The binder, a nanobody, covered a surface of the putative HTH-type transcriptional regulator YurK where two proline-bearing strands lay beside charged loops and a helix. All structures and binding effects described here were predicted by computation, and none was measured.

Target sequence: MTMTYRRLTRDGSEPLWMQLMRELRRQIEAGDIAPDQPLPSEAELTDLYGVSRTVVREALRELVQQRMIYKVKGRGAFVAPRKTELRFVGSVSGSADDLRESGRRVTTHTISQALGPADQREAELLQIRVGEPVVRMRRLRRVDGQPWLLVDTALPARLVPGLERAVLENQSLYDVLRRRYGLEPVGADRWIEAVFPEPEDAALLEITTSTPLLGIESVAWLPDGTRFEAYHALHRSDQTRFFVGIR

Starting nanobody: QVQLVETGGGLVQPGGSLRLSCTASGFIFSSSSNNWVRQAPGKGLEWLSGISDDDGLTFYADSVKGRFTISRDNAKNTLYLQMNSLQPDDTAVYFCAKIIHDDDRPWFKPGKTIWGQGTQVTVSS

Folding the sequences together gives this model.
């Protein structure tokens, strides 16, 4: 790919960082740097445009705020897609891991967490008996302060003793499952549908009931085939899209 | 509509026994299980025991296993909880609850729960 660089002006009418931000945005919008491709490093940008590192950092910070780029700790800055892409759908990782890798601030609030009997749907997904105890939880995930994800999760209680009493506020459930219970998925089945939220869910997500969501139902299993976690999640489709690479 | 009515609560001394009953009326369904739940003063709901409609298997929370026995009488449409060896921390309002599954839901969600009004159990000397 051949990049065309416009020179910045030093006439004082506009700050250098703003000029650099606009030039990089122009290149991104023109397709000179494709989505998910890296920008030149800070050092390369300093050399290419003849500006200080402070100017480069300010320009990049503004592009992150405008959602034109995203940063990956230890790997640099990359051109963002039109919506935030979440890659977890094609793997066994969780959405929080994807967002933290992108440098986004993720918080998780527990709405409810209790022991209860499995209903028929939970029993079918988890391959357990109707009425068998599960730990059931509802959690709201925020990204950079905005509600993004509402998730209902059920796990067979026999696999996770005491989880109904654990503090999961601002914690990754998969981290807790791995560290406290030794549970790591080797596979998952996921179903994705467009859905509209019920009024209670819309209020929690701070949207209207006419806002379409990406709904995910998932079940995960251990190496021996034991199904240990099922969930359904409502993702804000106005902020995200899912990525699946097929090779 | 389905109504659940609990009876059999009252005052009992520590070590004593009570049998709770829950009678259902106006009933239909796609029911998946029948359950007992309690709420102690100032605390949240605690699931205690359930019996599956499919195969009649019974399940118990560790806090009551060995002391409480769930059973049902389908002819009387009644669910029972036999409570033995009661202690002061068993003091609570006890509810029966039926979980009903909506077969038309395309998403994994807990079924609708129908609750009774509750019956008070007090264990005190």
């Amino acid at each position: 790919m051949t990049m065309t660089y416009r020179r910045l002006t030093r006439d004082g009418s506009e700050p250098l960082w703003m000029q650099l931000m606009r030039e990089l945005r122009r290149q991104i919008e023109a397709g000179d740097i494709a989505p998910d491709q890296p920008l030149p490093s800070e050092a390369e940008l300093t050399d290419l445009y003849g500006v200080s590192r402070t100017v480069v950092r300010e320009a990049l910070r503004e592009l992150v705020q405008q959602r034109m780029i995203y940063k990956v700790k230890g790997r640099g800055a990359f051109v963002a897609p039109r919506k935030t892409e979440l890659r977890f759908v094609g793997s066994v990782s969780g959405s929080a891991d994807d967002l933290r890798e992108s440098g986004r601030r993720v918080t998780t609030h527990t709405i409810s967490q209790a022991l209860g009997p499995a209903d028929q749907r939970e029993a079918e997904l988890l391959q357990i008996r109707v009425g068998e105890p599960v730990v059931r939880m509802r959690r709201l995930r925020r990204v950079d302060g905005q509600p993004w994800l509402l998730v209902d999760t059920a796990l067979p209680a026999r696999l996770v003793p005491g989880l109904e009493r654990a503090v999961l506020e601002n914690q990754s459930l998969y981290d807790v499952l791995r560290r406290r219970y030794g549970l790591e998925p080797v596979g998952a089945d996921r179903w994705i549908e467009a859905v509209f939220p019920e009024p209670e869910d819309a209020a929690l997500l701070e949207i209207t009931t006419s806002t379409p969501l990406l709904g995910i139902e998932s079940v995960a299993w251990l190496p021996d085939g034991t199904r240990f976690e099922a969930y359904h999640a409502l993702h804000r489709s106005d902020q995200t899209r899912f990525f699946v690479g097929i090779r | 509509q389905v109504q659940l009515v609990e009876t059999g609560g009252g005052l009992v001394q520590p070590g004593g026994s009570l049998r709770l009953s829950c009678t259902a009326s106006g009933f239909i369904f796609s029911s998946s299980s029948n359950n007992w739940v309690r709420q102690a003063p100032g605390k949240g709901l605690e699931w205690l025991s359930g019996i599956s409609d499919d195969d009649g298997l019974t399940f118990y929370a560790d806090s009551v296993k060995g002391r409480f026995t769930i059973s049902r009488d389908n002819a009387k449409n009644t669910l029972y909880l036999q409570m033995n060896s009661l202690q002061p921390d068993d003091t609570a309002v006890y509810f029966c609850a039926k979980i009903i599954h909506d077969d038309d839901r395309p998403w994994f969600k807990p079924g609708k729960t129908i609750w009774g009004q509750g019956t008070q159990v007090t264990v005190s000397s």

Residues are numbered sequentially along each chain, without an antibody scheme. Initially, the binder's N35, W47 and I99 gathered around target P117, its CDR2 loop lay along target R129 to P133, and its CDR3 reached toward target E217 and H232. Each round mutated the best design so far and was compared with it.

## Round 1: S32F

S32F replaced a CDR1 serine that grazed target Q120 and V130. The predicted verdict was a loss, and S32 stayed. The variant could not be placed reliably on the target, perhaps because the ring needed more room than the site offered.

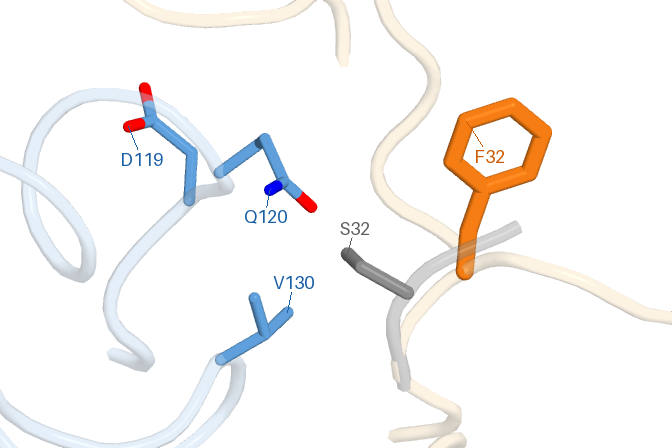
S32F near target D119, Q120 and V130, with the old side chain gray, the new one orange and target residues blue. In every panel, a dashed line is a polar contact in that particular model; the discussion ignores those that don't recur across predictions.

## Round 2: L57E/P110R/G111K

Before L57E/P110R/G111K, CDR2's L57 rested on target R129, while in CDR3, P110 brushed target D119 and the G111 backbone hydrogen-bonded to it. The variant showed poorer predicted binding and was dropped. No dependable pose emerged, and none of the three new charges could be blamed individually.

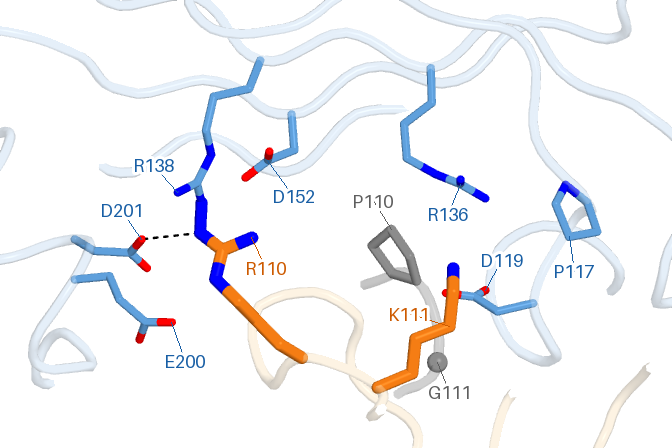
G111K and P110R amid target residues including D119, R136, R138 and D201.

## Round 3: S52I

S52I removed a CDR2 hydroxyl that hydrogen-bonded to the backbone of target V130. Predicted affinity rose far above that of the best design so far, and the mutation was kept. The binder shifted, with I52 settling against target R129 and F59 leaving target G131. Nonpolar contact with the arginine's long side chain may have outweighed the lost bond, although the shift could also have contributed.

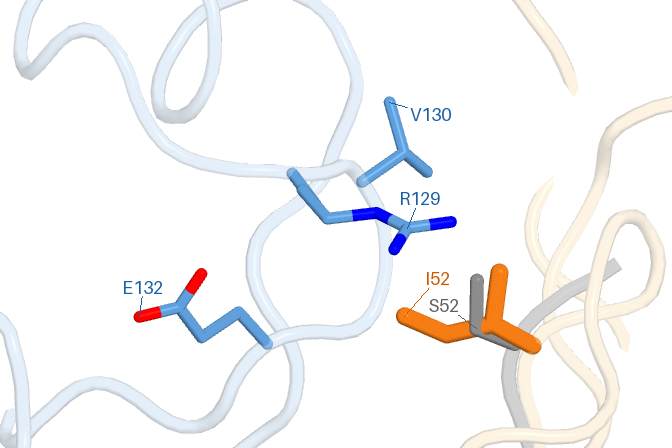
S52I beside target R129, V130 and E132, with the old binder laid onto the new pose.

## Round 4: N35I

N35I changed a CDR1 asparagine lying against target P117. The computed verdict was a large loss, so N35 remained. Isoleucine touched the same proline, leaving the result unexplained by contacts. Its branched shape or lack of a polar amide may have been responsible.

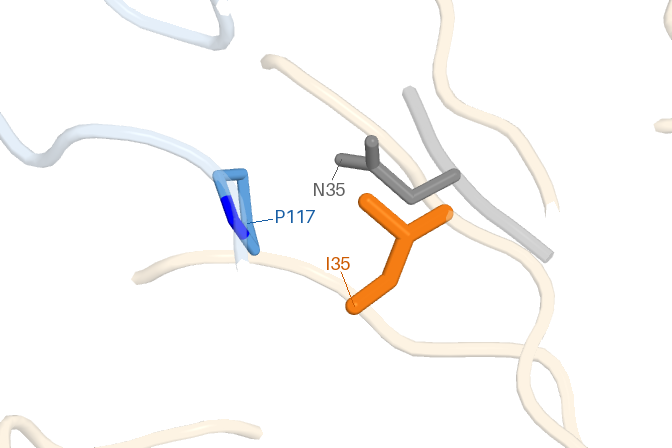
N35I beside target P117.

## Round 5: N34S/L57S/K109I

N34S/L57S/K109I altered all three CDRs. N34 had no stable target contact, and L57 and K109 now only skimmed target R129 and E198, respectively. The variant showed better predicted binding, and all three mutations were carried forward. S57 hydrogen-bonded to target R129, I109 grazed target R121, and I52 gained contact with target G131, while S34 still lacked a partner. A hydroxyl accepting a bond from arginine was a plausible benefit, though it was not tested alone.

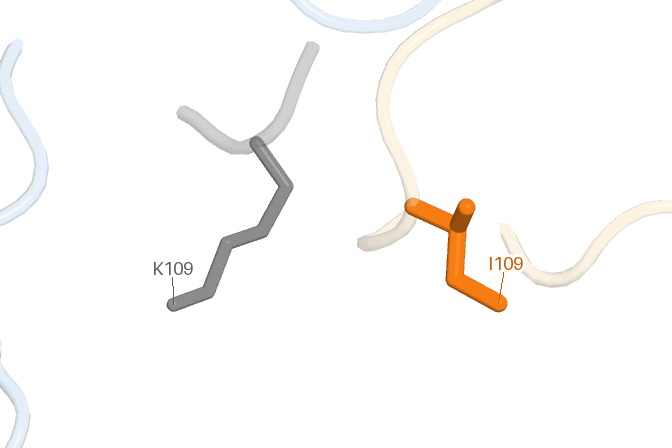
K109I, with the old binder laid onto the new pose and no target residue close enough to draw.

## Round 6: F59Y/D102Q/W107H

Before F59Y/D102Q/W107H, CDR2's F59 lay on target E132 and P133. In CDR3, D102 brushed target Q120, and W107 leaned on target E124 and E217. Expected affinity stayed about level with the best design so far, which was retained. Y59 kept the ring's contacts, the Q102 backbone hydrogen-bonded to target Q120, and H107 did so to target E217, but S57 lost its bond to target R129. These changes may have cancelled out.

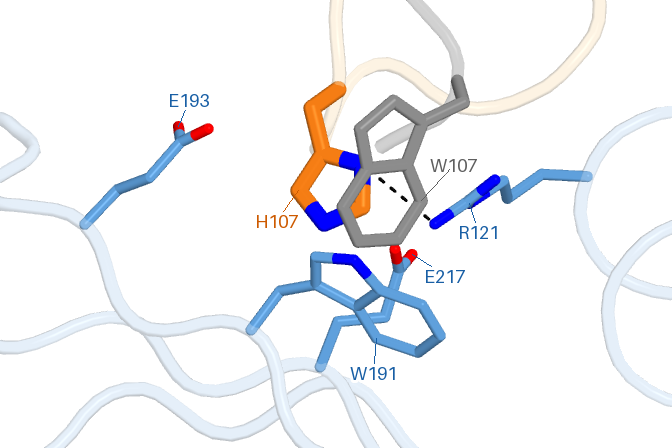
W107H near target R121, W191, E193 and E217, with the old binder laid onto the new pose.

## Round 7: F59Y/D103S/W107Y

F59Y/D103S/W107Y again changed F59, on target E132 and P133, and W107, on target E124 and E217, along with CDR3's unengaged D103. The predicted verdict was a loss, and the variant was set aside. Y59 added a hydrogen bond to target R129, but neither S103 nor Y107 held a lasting contact. Losing the broad tryptophan surface without a replacement interaction was a likely cost.

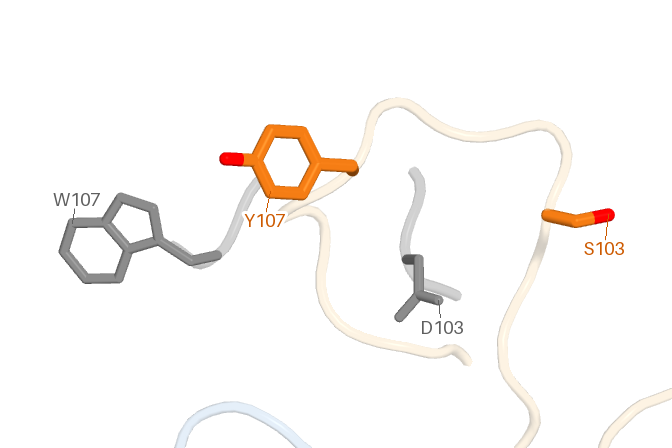
W107Y and D103S, with the old binder laid onto the new pose and no target residue within drawing range.

## Round 8: F108M/P110A/G111D

F108M/P110A/G111D remodelled CDR3, where F108 and P110 lightly touched target R121, P110 also brushed target D119, and the G111 backbone bonded to that aspartate. The variant showed much poorer predicted binding and was discarded. It had no reliable pose. Repulsion between D111 and target D119 was one possible cause, and a loop loosened by losing its proline was another.

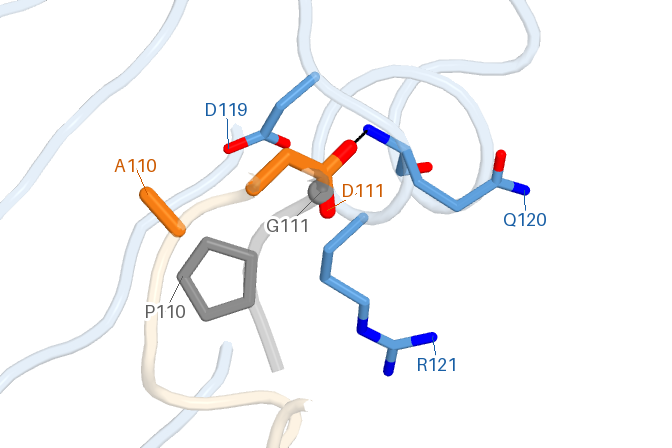
G111D and P110A near target D119, Q120 and R121.

## Round 9: F29S

F29S removed a CDR1 ring with no persistent target contact. Modelled affinity stayed about level, and F29 was retained. Serine found no partner either, suggesting that this position contributed little to the interface.

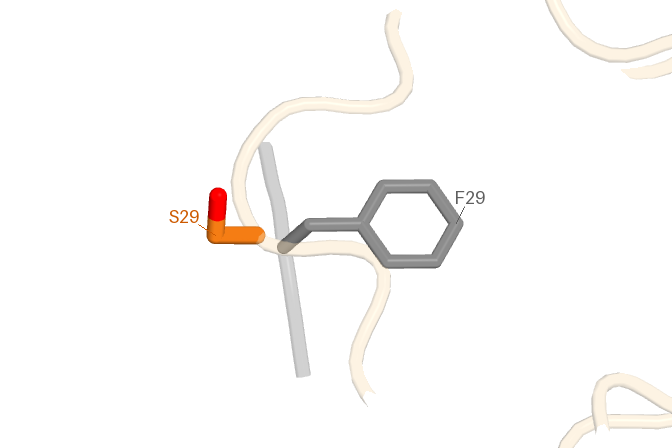
F29S, with no target residue near enough to draw.

## Round 10: S33N/S57M/F59W

S33N/S57M/F59W enlarged three side chains. CDR1's S33 had grazed target P117, V130 and G131, S57 had bonded to target R129, and F59 had covered target E132 and P133. The computed verdict was a large loss, and nothing was kept. No trustworthy pose resulted. Crowding was a possible cause, as was the removal of the S57 hydroxyl.

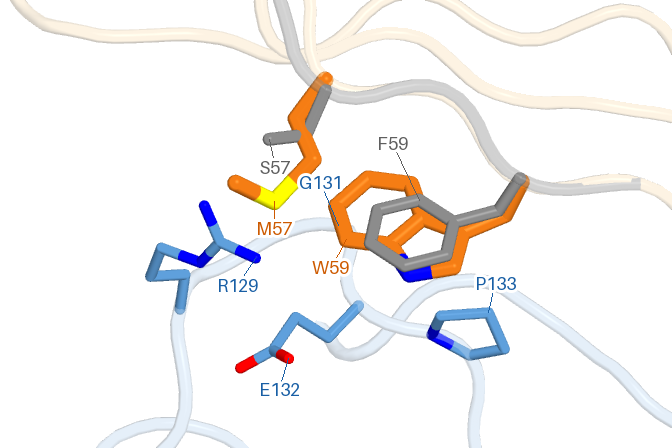
F59W and S57M near target R129, G131, E132 and P133, with the variant laid onto the earlier design's pose.

## Round 11: I52S/I109K/G111P

I52S/I109K/G111P restored two starting residues and added a proline to CDR3. I52 had rested on target G131, I109 had skimmed target R121, and the G111 backbone had bonded to target D119. The variant showed better predicted binding and became the best design so far.

The pose shifted. S52 regained its bond to the backbone of target V130, and K109 formed a salt bridge with target D201, despite lying near the positive target R138. P111 only brushed target D119. Binder D54 gained contact with target V130 as S32 lost it, F59 spread onto target R129 and G131, and binder D62 left both a salt bridge with target R165 and a like-charge approach to target E164. Proline may have stiffened the loop usefully, but its effect was not isolated. The preference at position 52 apparently depended on the rest of the design.

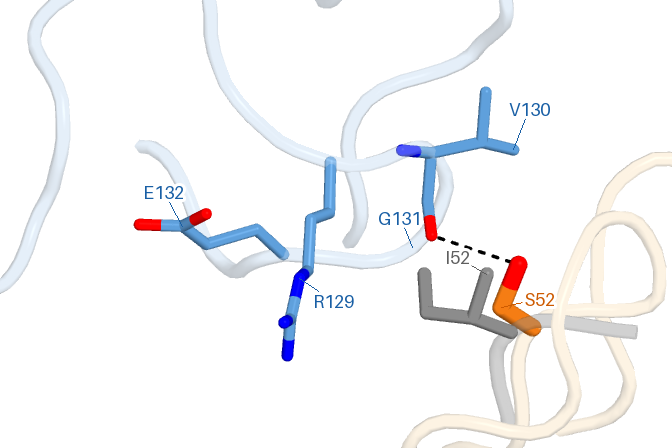
I52S beside target R129, V130, G131 and E132.

## Round 12: S32T/S33M/S52T

S32T/S33M/S52T replaced three serines. S32 had hydrogen-bonded to target Q120, S33 had grazed target P117 and G131, and S52 had bonded to the backbone of target V130. Predicted affinity sank far below that of the best design so far, and the serines stayed. The binder could not be placed with confidence. Since threonine retains a hydroxyl, added bulk at one or more sites seemed the likeliest cause.

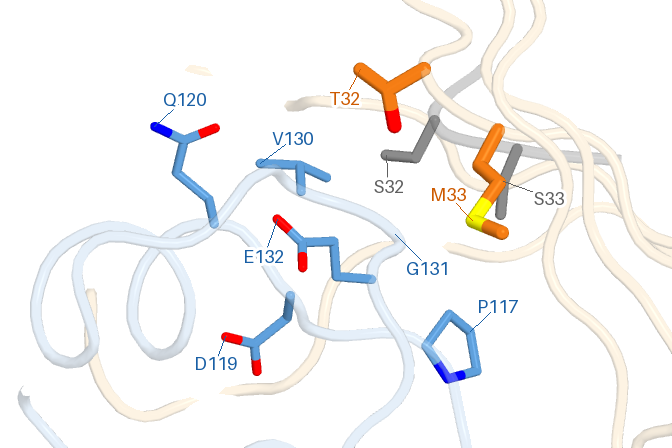
S33M and S32T amid target residues including P117, Q120, V130 and G131.

## Round 13: F59E

F59E put an acid in place of the CDR2 ring spanning target R129, G131, E132 and P133. The predicted verdict was a large loss, so F59 remained. E59 formed a salt bridge with target R129 and still touched E132 and P133, but binder N35 lost target P117, and S52 and D54 lost target V130. The ring probably helped seat the binder in a way that a carboxylate beside target E132 could not.

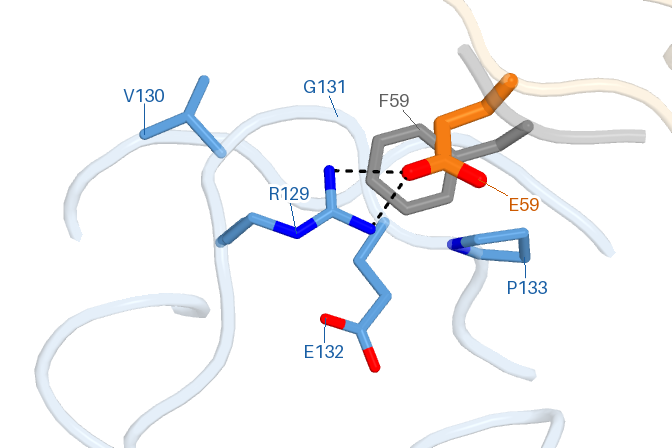
F59E beside target R129 through P133.

## Round 14: S33H/D103E/F108E

Before S33H/D103E/F108E, S33 skimmed target P117 and G131, D103 brushed target R121, and F108 lay against target H232. The variant showed far poorer computed binding and was rejected. Without a dependable pose, the cause remained uncertain. Histidine may have crowded position 33, or E108 may have been a poor substitute for a ring near the acidic target D152.

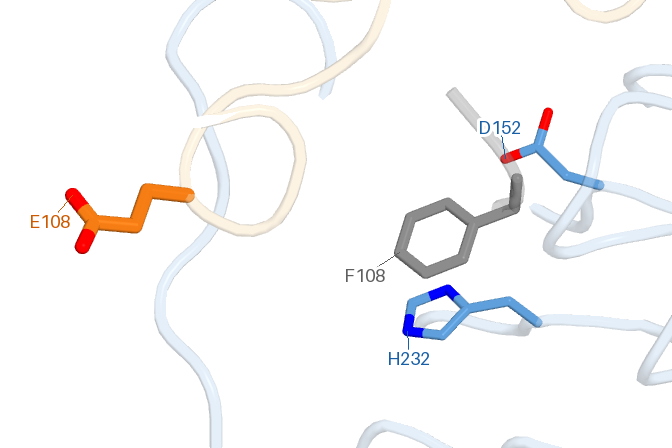
F108E near target D152 and H232, with the variant laid onto the earlier design's pose.

## The resulting design

The best design overall came from round 11 and differed from the start by N34S/L57S/G111P. It was predicted to bind far better than the start, with a confidently modelled interface.

Final nanobody: QVQLVETGGGLVQPGGSLRLSCTASGFIFSSSSSNWVRQAPGKGLEWLSGISDDDGSTFYADSVKGRFTISRDNAKNTLYLQMNSLQPDDTAVYFCAKIIHDDDRPWFKPPKTIWGQGTQVTVSS

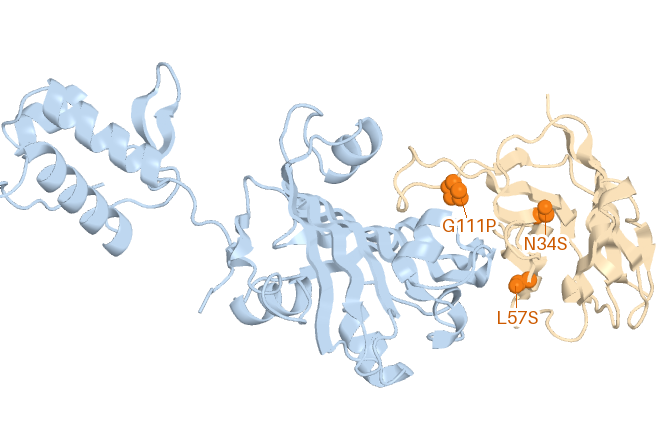
The whole final complex, with the target pale blue, the binder pale orange and side chains that differ from the start as orange spheres.

The predictions favored a binder that enclosed target P117 with N35, W47 and I99 and laid an aromatic residue at 59 across target E132 and P133. Around these, serines at 32, 52 and 57 hydrogen-bonded to target Q120, V130 and R129, respectively, although isoleucine also served at 52 in another pose. In the favored CDR3, H101 bonded to target Q120, W107 met target L125, E217, A230 and Y231, F108 covered target H232, and K109 paired with target D201.

The predictions weighed most clearly against phenylalanine at 32, isoleucine at 35 and glutamate at 59. On the weaker evidence of combined mutations, they also favored keeping position 33 small, retaining the rings of W107 and F108, and using glycine or proline rather than a charged residue at 111.